Designing a minibinder for a DUF7508 domain-containing protein

A phenylalanine in a surface loop is the landmark of this site on the target, a bacterial DUF7508 domain-containing protein. Around it lie arginines, exposed loop backbone and a proline. All structures here, and every gain, loss or tie in binding, are computational estimates rather than measurements.

Target sequence: MPIRKPWISFDPSQLRRLPAALGVYELGDEEGNVIYIGCAGGRDAFGLRGRIAHHFDPAQESNPVIRERARLYRYEVNSSYMTRWSELLTLYREEHGRLPEGNEAAPGELPPLGRFHWTRQG

Starting binder, 76 residues: GKREIVRELIDLVENGGLEEDEKEIVLYRLAQPLLDLVRENLSPERARRAWAAFERAADEGDYDGMIRLAKEVLRQ

Structure prediction before any mutation:
Amino acid sequence: MPIRKPWISFDPSQLRRLPAALGVYELGDEEGNVIYIGCAGGRDAFGLRGRIAHHFDPAQESNPVIRERARLYRYEVNSSYMTRWSELLTLYREEHGRLPEGNEAAPGELPPLGRFHWTRQG
Amino acid sequence: GKREIVRELIDLVENGGLEEDEKEIVLYRLAQPLLDLVRENLSPERARRAWAAFERAADEGDYDGMIRLAKEVLRQ
């Protein structure tokens, strides 16, 4: 199941309201298209908050798709973030025939993507 | 290295004439190198306590507290 939450516009004054938790997130362009799917694990300072802050900081964000196009984000707190991250990427790929453009721009930042039986067997 | 990055970012927050929104972003920019320093230079128990204090300051919007705690880590 994809993330079913409204998009949030990035606003640095609202960072404290972003949970410093483990989980998964999506970045969207100004039209609401998903351009990147990521996760926050135990090695990420401030979890989801830190990952989102990084992506929207032009001094840090090196991914050209994210840096140029990211405007929106949405997230899901989830301690099983590796499994959920792989699931979201797999669902996106099954729907669109590719990973989000931001993920394809940084293929070394992907989980191991096994076959995921999302339509018939679950 | 990471000490120099954290030092430079503290100086930017304190002396760079930044707006409040800009200060907040810079403090999150220093967070990852600071976490790495804490894990590399302190025992696991001390690292856990130092980082928890820094997180609490961030959750409270206590920028001065975040700076103070980052400076304490640099002194280790």

That phenylalanine is the target's F46. In the starting model it nestles between the binder's second and third helices, among Y28, A31, W51, F54, E55 and A58. Each variant is made from the running best and compared with it, and all mutations are in the binder.

1. At a glance, R29H with R39L is predicted to hurt binding badly. Both positions are in helix 2. R29 forms a salt bridge with the target's D57 and lies against its Q60, while R39 hydrogen-bonds to the backbone of the target's G42. Histidine is shorter and mostly uncharged, and leucine's side chain cannot hydrogen-bond. The variant cannot be placed reliably on the target, and either mutation could be responsible.

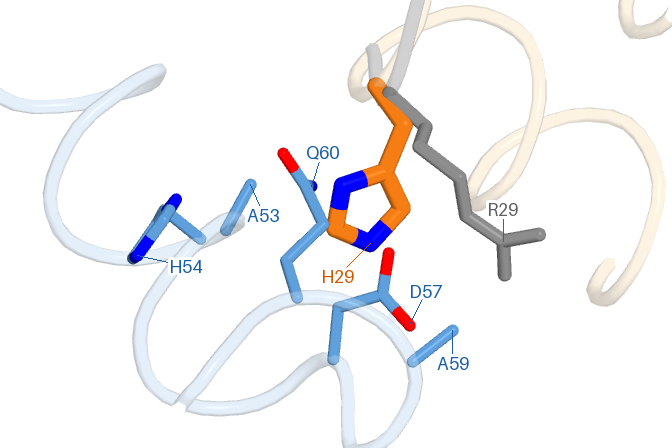
R29H laid onto the earlier design's pose near the target's D57 and Q60, with the old side chain gray, the new one orange and target residues blue. Throughout, dashed lines are the polar contacts of just the one model drawn; some don't hold up in repeat predictions, and the text doesn't count them.

2. The D21V variant's predicted affinity rises above the running best. D21, in helix 2, has no lasting contact with the target, whereas valine rests against the target's P12 and S13. A small nonpolar group plausibly suits the proline ring better than a carboxylate does. The binder's R29 also gains contact with the target's A59, and its R39 with the target's R43. D21V is carried forward.

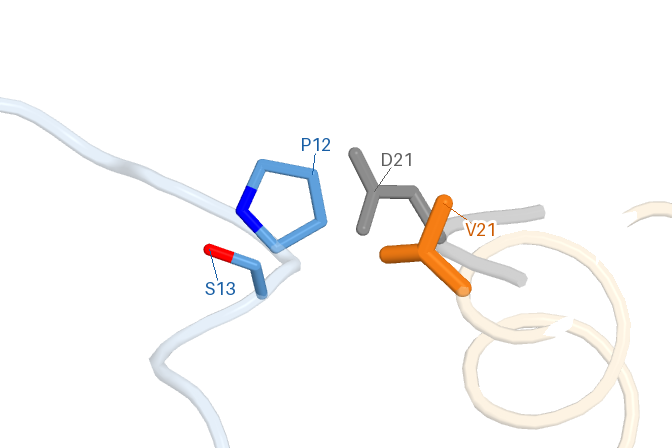
D21V beside the target's P12 and S13.

3. With L35F and A58V, the modelled binder appears to hold the target more tightly. In helix 2, L35 touches the target's A45, and the broader phenylalanine reaches R43 as well. In helix 3, valine keeps alanine's contact with the target's F46. The binder's E24 gains a salt bridge to the target's R16 and Y28 reaches its A53, while R29 leaves A59 and R39 leaves G42 and R43. The ring's extra coverage may help, but neither mutation is tested alone. Both are kept.

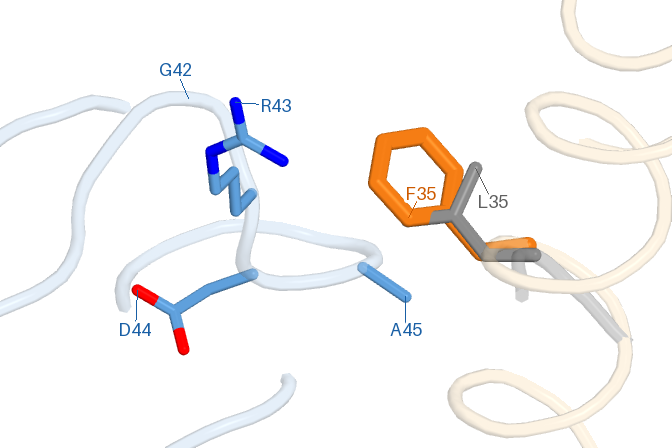
L35F beside the target's G42, R43, D44 and A45.

4. The computed verdict on V58Y is sharply reduced binding. Tyrosine still touches the target's F46 and adds contact with its R16, including a backbone hydrogen bond. However, the binder's Y28 and D59 lose their hydrogen bond and salt bridge to the target's R49, and V21 slips off the target's P12. The large ring probably pushes the partners out of register.

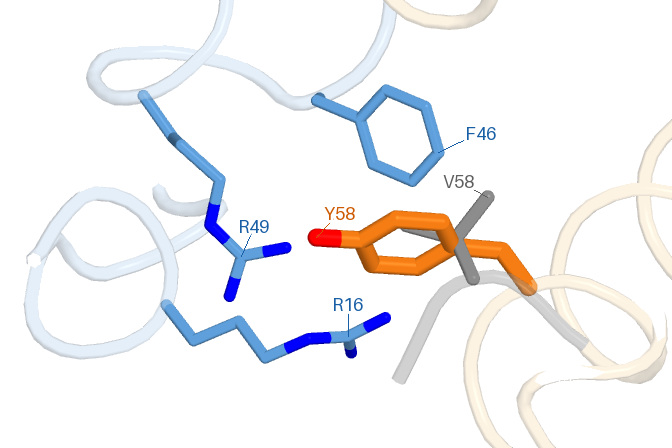
V58Y with the target's R16, F46 and R49.

5. For the L34F variant, predicted binding deteriorates greatly. Neither side chain at this helix 2 position engages the target, and no existing contact is lost, so the contacts do not explain the drop. The ring may disturb the binder's own packing.

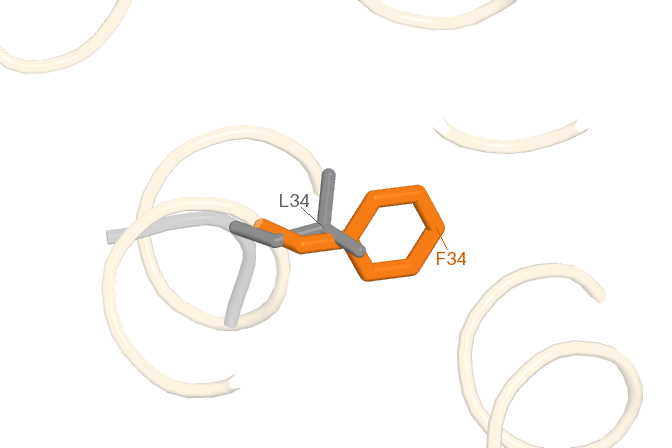
L34F, with no target residue close enough to draw.

6. Y28L is expected to leave the binder holding the target much less tightly. From helix 2, Y28 spans the target's L15, F46, R49 and A53 and hydrogen-bonds to R49. Leucine retains only the contact with L15. This single mutation suggests that nonpolar character is not enough here, and that the ring's reach, its hydroxyl or both matter.

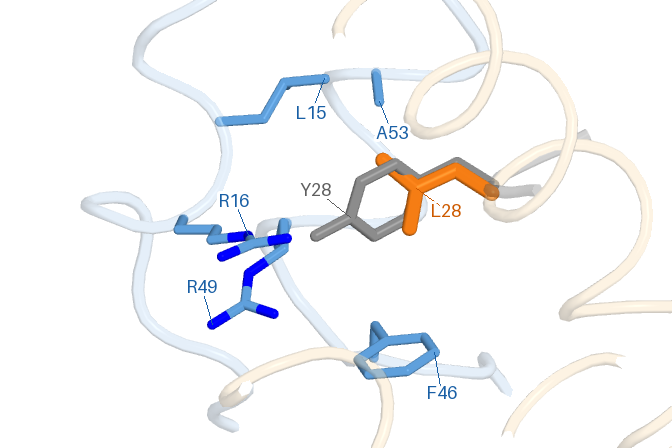
Y28L among the target's L15, F46, R49 and A53.

7. A quick look at L27F with A50Y suggests a loss in predicted binding. These positions, in helices 2 and 3, form no persistent contact with the target before or after. The interface offers no clear explanation, though the added bulk may fit poorly within the binder.

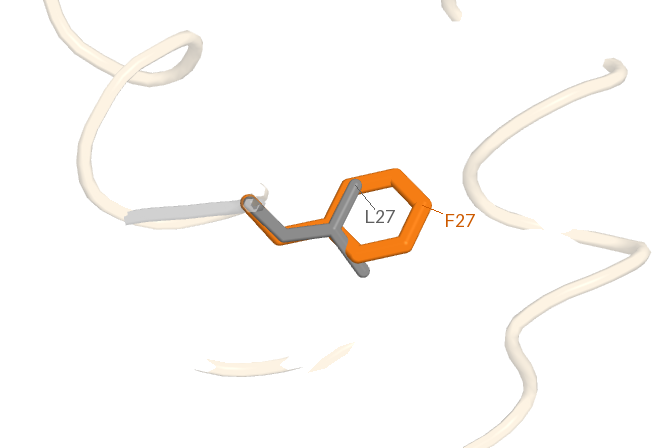
L27F, with no target residue near enough to show.

8. The computed affinity of the A31L and Y63I variant sinks far below the running best. Leucine at 31, in helix 2, touches the target's F46 as alanine does, while position 63, in helix 4, stays off the interface. The binder's Y28 loses its contact with F46 and its hydrogen bond to the target's R49, and V21 leaves the target's P12. Leucine may crowd the pocket, although Y63I could also contribute.

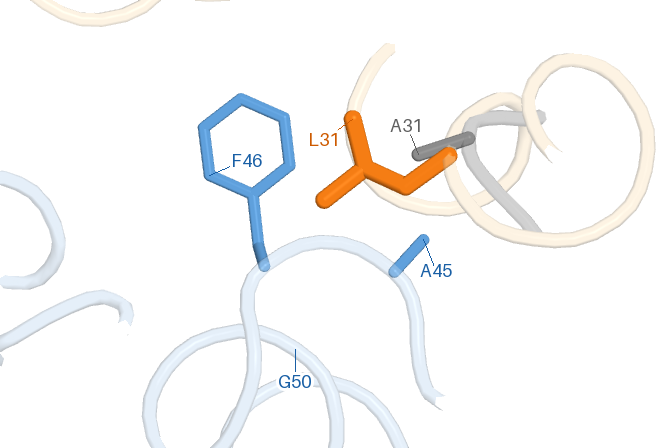
A31L near the target's A45, F46 and G50.

9. With V6T, the binder is predicted to bind about as tightly as before. Neither residue at this helix 1 position contacts the target, and threonine resembles valine in size and branching. A backbone hydrogen bond appears between the binder's V58 and the target's R16 without evident benefit, and V6T is not kept.

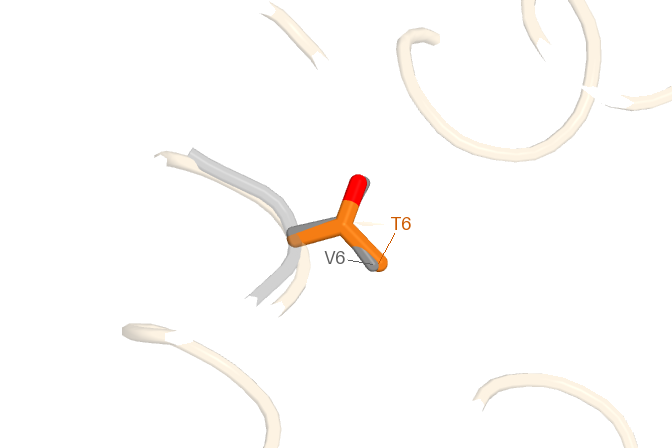
V6T, with no target residue within drawing range.

10. The prediction for Y28E with R29L is greatly reduced binding. Glutamate removes the ring that lies across the target's L15, F46, R49 and A53, and leucine removes the charge that pairs with its D57. No trustworthy binding arrangement emerges. Glutamate could in principle pair with the target's R49, but that does not rescue this combination.

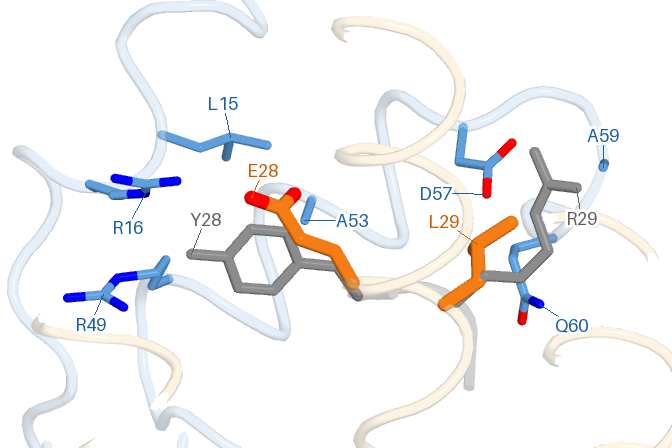
Y28E and R29L laid onto the earlier design's pose, near the target's L15, R49, D57 and Q60.

11. For the variant with R29I and G61D, computed binding falls steeply. Isoleucine cannot reproduce arginine's salt bridge to the target's D57. G61, in a binder loop, only grazes the target's R16, and aspartate may restrict a turn that glycine makes easily. The complex is too uncertain to read new contacts or separate the two effects.

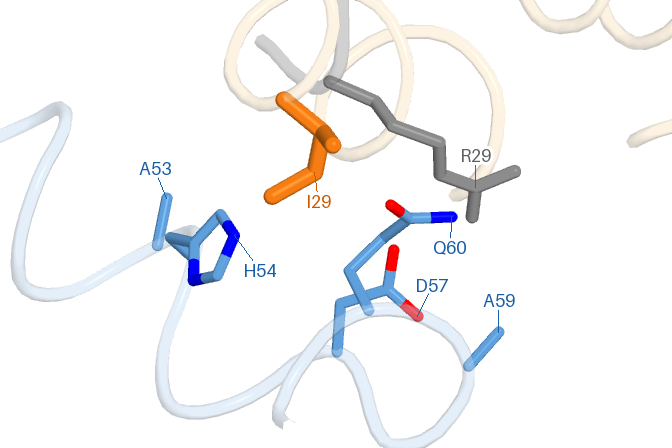
R29I near the target's D57, A59 and Q60.

12. R29N probably leaves the binder with a far weaker predicted hold on the target. Again the model finds no dependable placement, and this time position 29 changes alone. Asparagine is polar but short and neutral, so the length and positive charge that let arginine pair with the target's D57 and lie along its Q60 seem important. Losing arginine could also account for variants 1, 10 and 11.

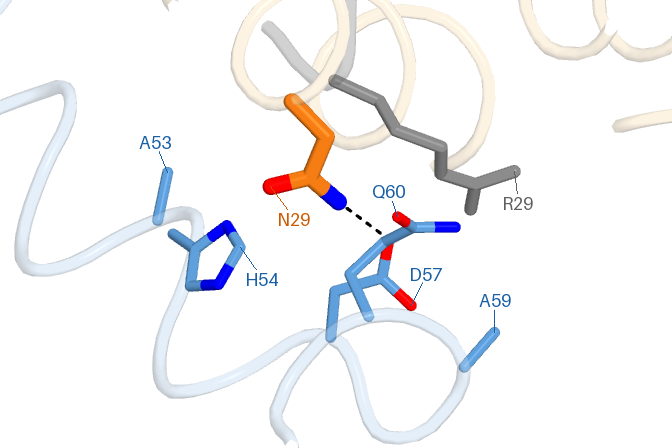
R29N near the target's D57, A59 and Q60.

13. At first pass, R39Y looks neutral for predicted binding. In the running best, R39 no longer bonds to the target's G42 and sits near its like-charged R43. Tyrosine removes that possible repulsion but finds no stable contact of its own. The position seems to contribute little at this stage, and R39 stays.

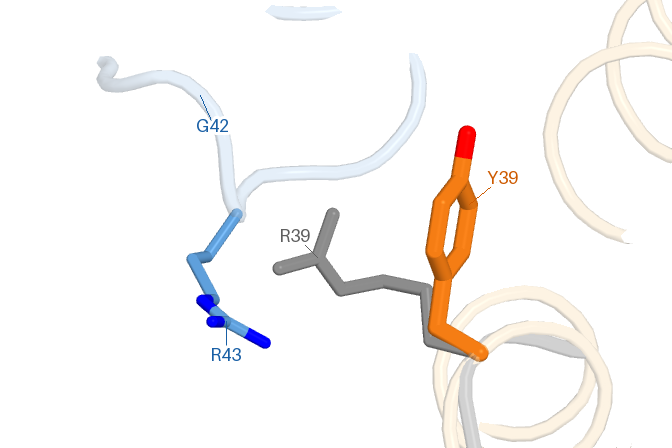
R39Y near the target's G42 and R43.

14. With D36L and E55R together, expected affinity drops well below the running best. Position 36, in helix 2, just brushes the target's R43 either way. Arginine at 55, in helix 3, keeps contact with the target's F46 and adds a hydrogen bond to the backbone of its A20. The binder's R39 regains the target's G42, but V21 loses P12. Removing two negative charges and adding a positive one may be unfavorable at this arginine-rich site, though the mutations cannot be judged separately.

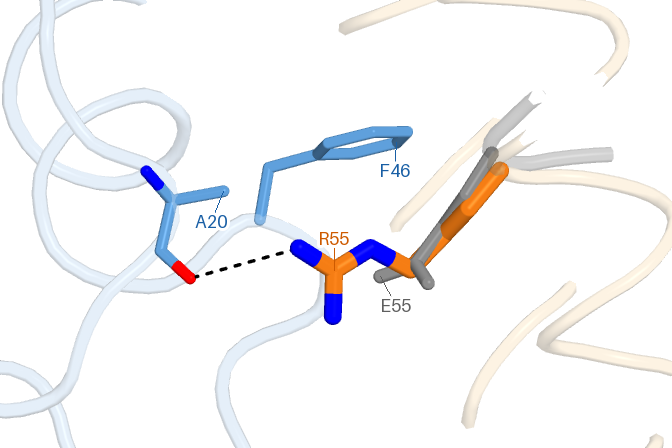
E55R with the target's A20 and F46.

15. With V58A and R68A, the binder appears in the model to bind more tightly. The restored alanine at 58 still touches the target's F46, and position 68, in helix 4, is out of contact in both forms. The binder's R29 regains the target's A59, while Y28 lets go of its A53. More room beside F46 or less positive charge might explain the gain, but neither mutation is isolated. Both are carried forward.

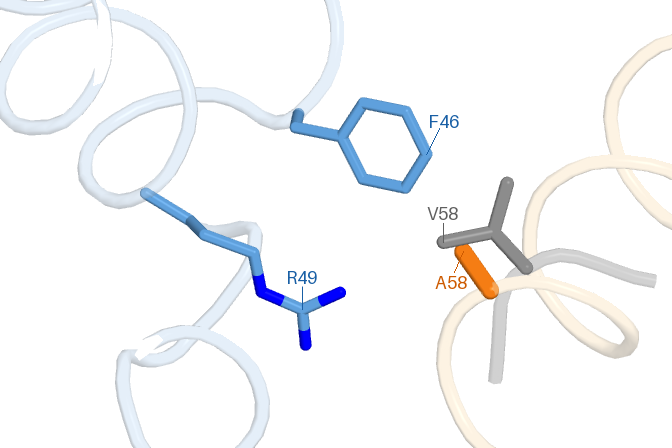
V58A beside the target's F46 and R49.

16. The modelled verdict on L27F with A70L is much weaker binding. Neither position, in helices 2 and 4, settles against the target before or after. The binder's Y28 recovers the target's A53 and R29 loses its A59, shifts that hardly explain so large a drop. Crowding inside the binder is one possibility.

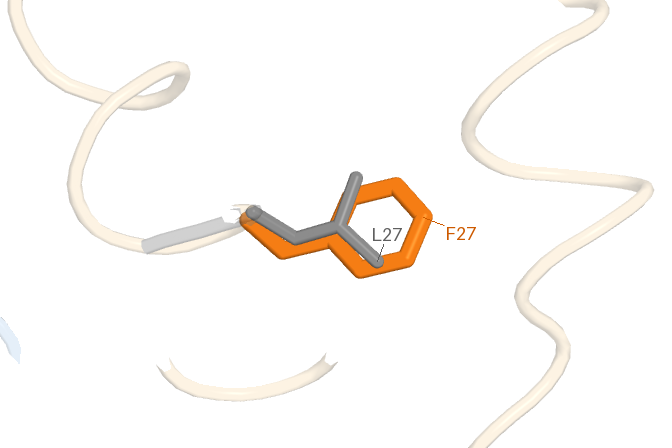
L27F, with no target residue in range to be drawn.

17. For V26K with L27F, predicted binding deteriorates. Both helix 2 positions start without target contacts. Lysine gains none, while phenylalanine now reaches the target's F46. Again the binder's Y28 gains the target's A53 and R29 loses its A59. The contacts leave the cause unclear. Every variant containing L27F scores below its running best, but always with a second mutation present.

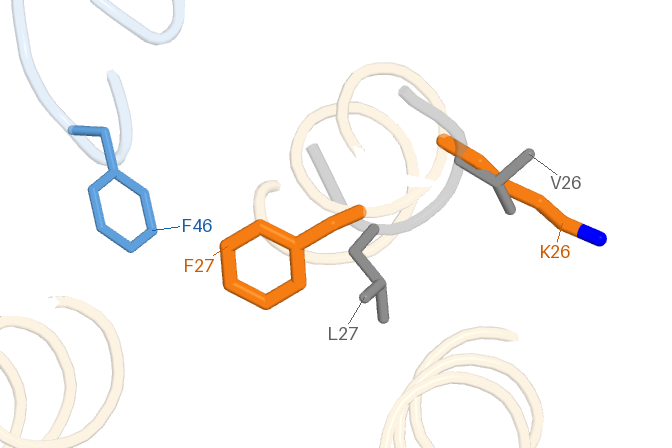
V26K and L27F near the target's F46.

The overall best is variant 15, which differs from the start by D21V, L35F and R68A. It is predicted to bind far better than the starting design, with a confidently modelled interface.

Final binder: GKREIVRELIDLVENGGLEEVEKEIVLYRLAQPLFDLVRENLSPERARRAWAAFERAADEGDYDGMIALAKEVLRQ

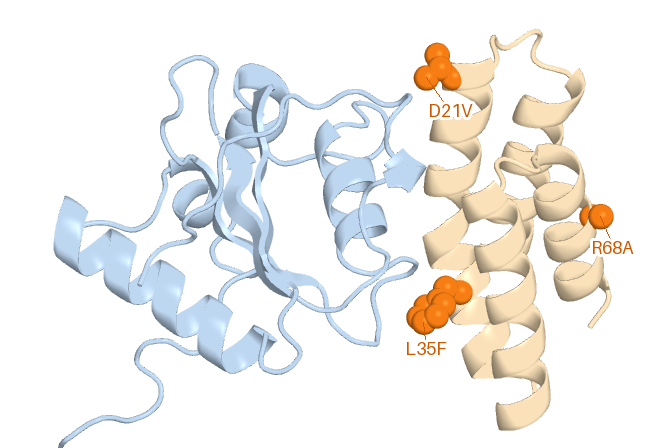
The whole final complex, with the target pale blue, the binder pale orange and side chains that differ from the start as orange spheres.

The predictions favor a binder that encloses the target's F46 with Y28, W51, F54 and E55, leaving small alanines at 31 and 58. Valine is tolerated at 58, but tyrosine is not. The clearest preferences are tyrosine at 28, which covers the target's L15 and hydrogen-bonds to its R49, and arginine at 29, which pairs with its D57. The binder's D59 supplies a negative partner for R49, and its Q32 hydrogen-bonds to the target's loop backbone at R43 and A45. At the edges, the models favor nonpolar V21 and I25 against the target's P12, and the best design has F35 over its R43 and A45.

The same predictions argue against replacing the binder's Y28 or R29, crowding the pocket around the target's F46, or enlarging binder residues that make no target contact, such as L34. They also suggest caution about trading acidic residues for positive charge near the target's arginines, and about any new contact that costs the existing ones to its R49 or P12.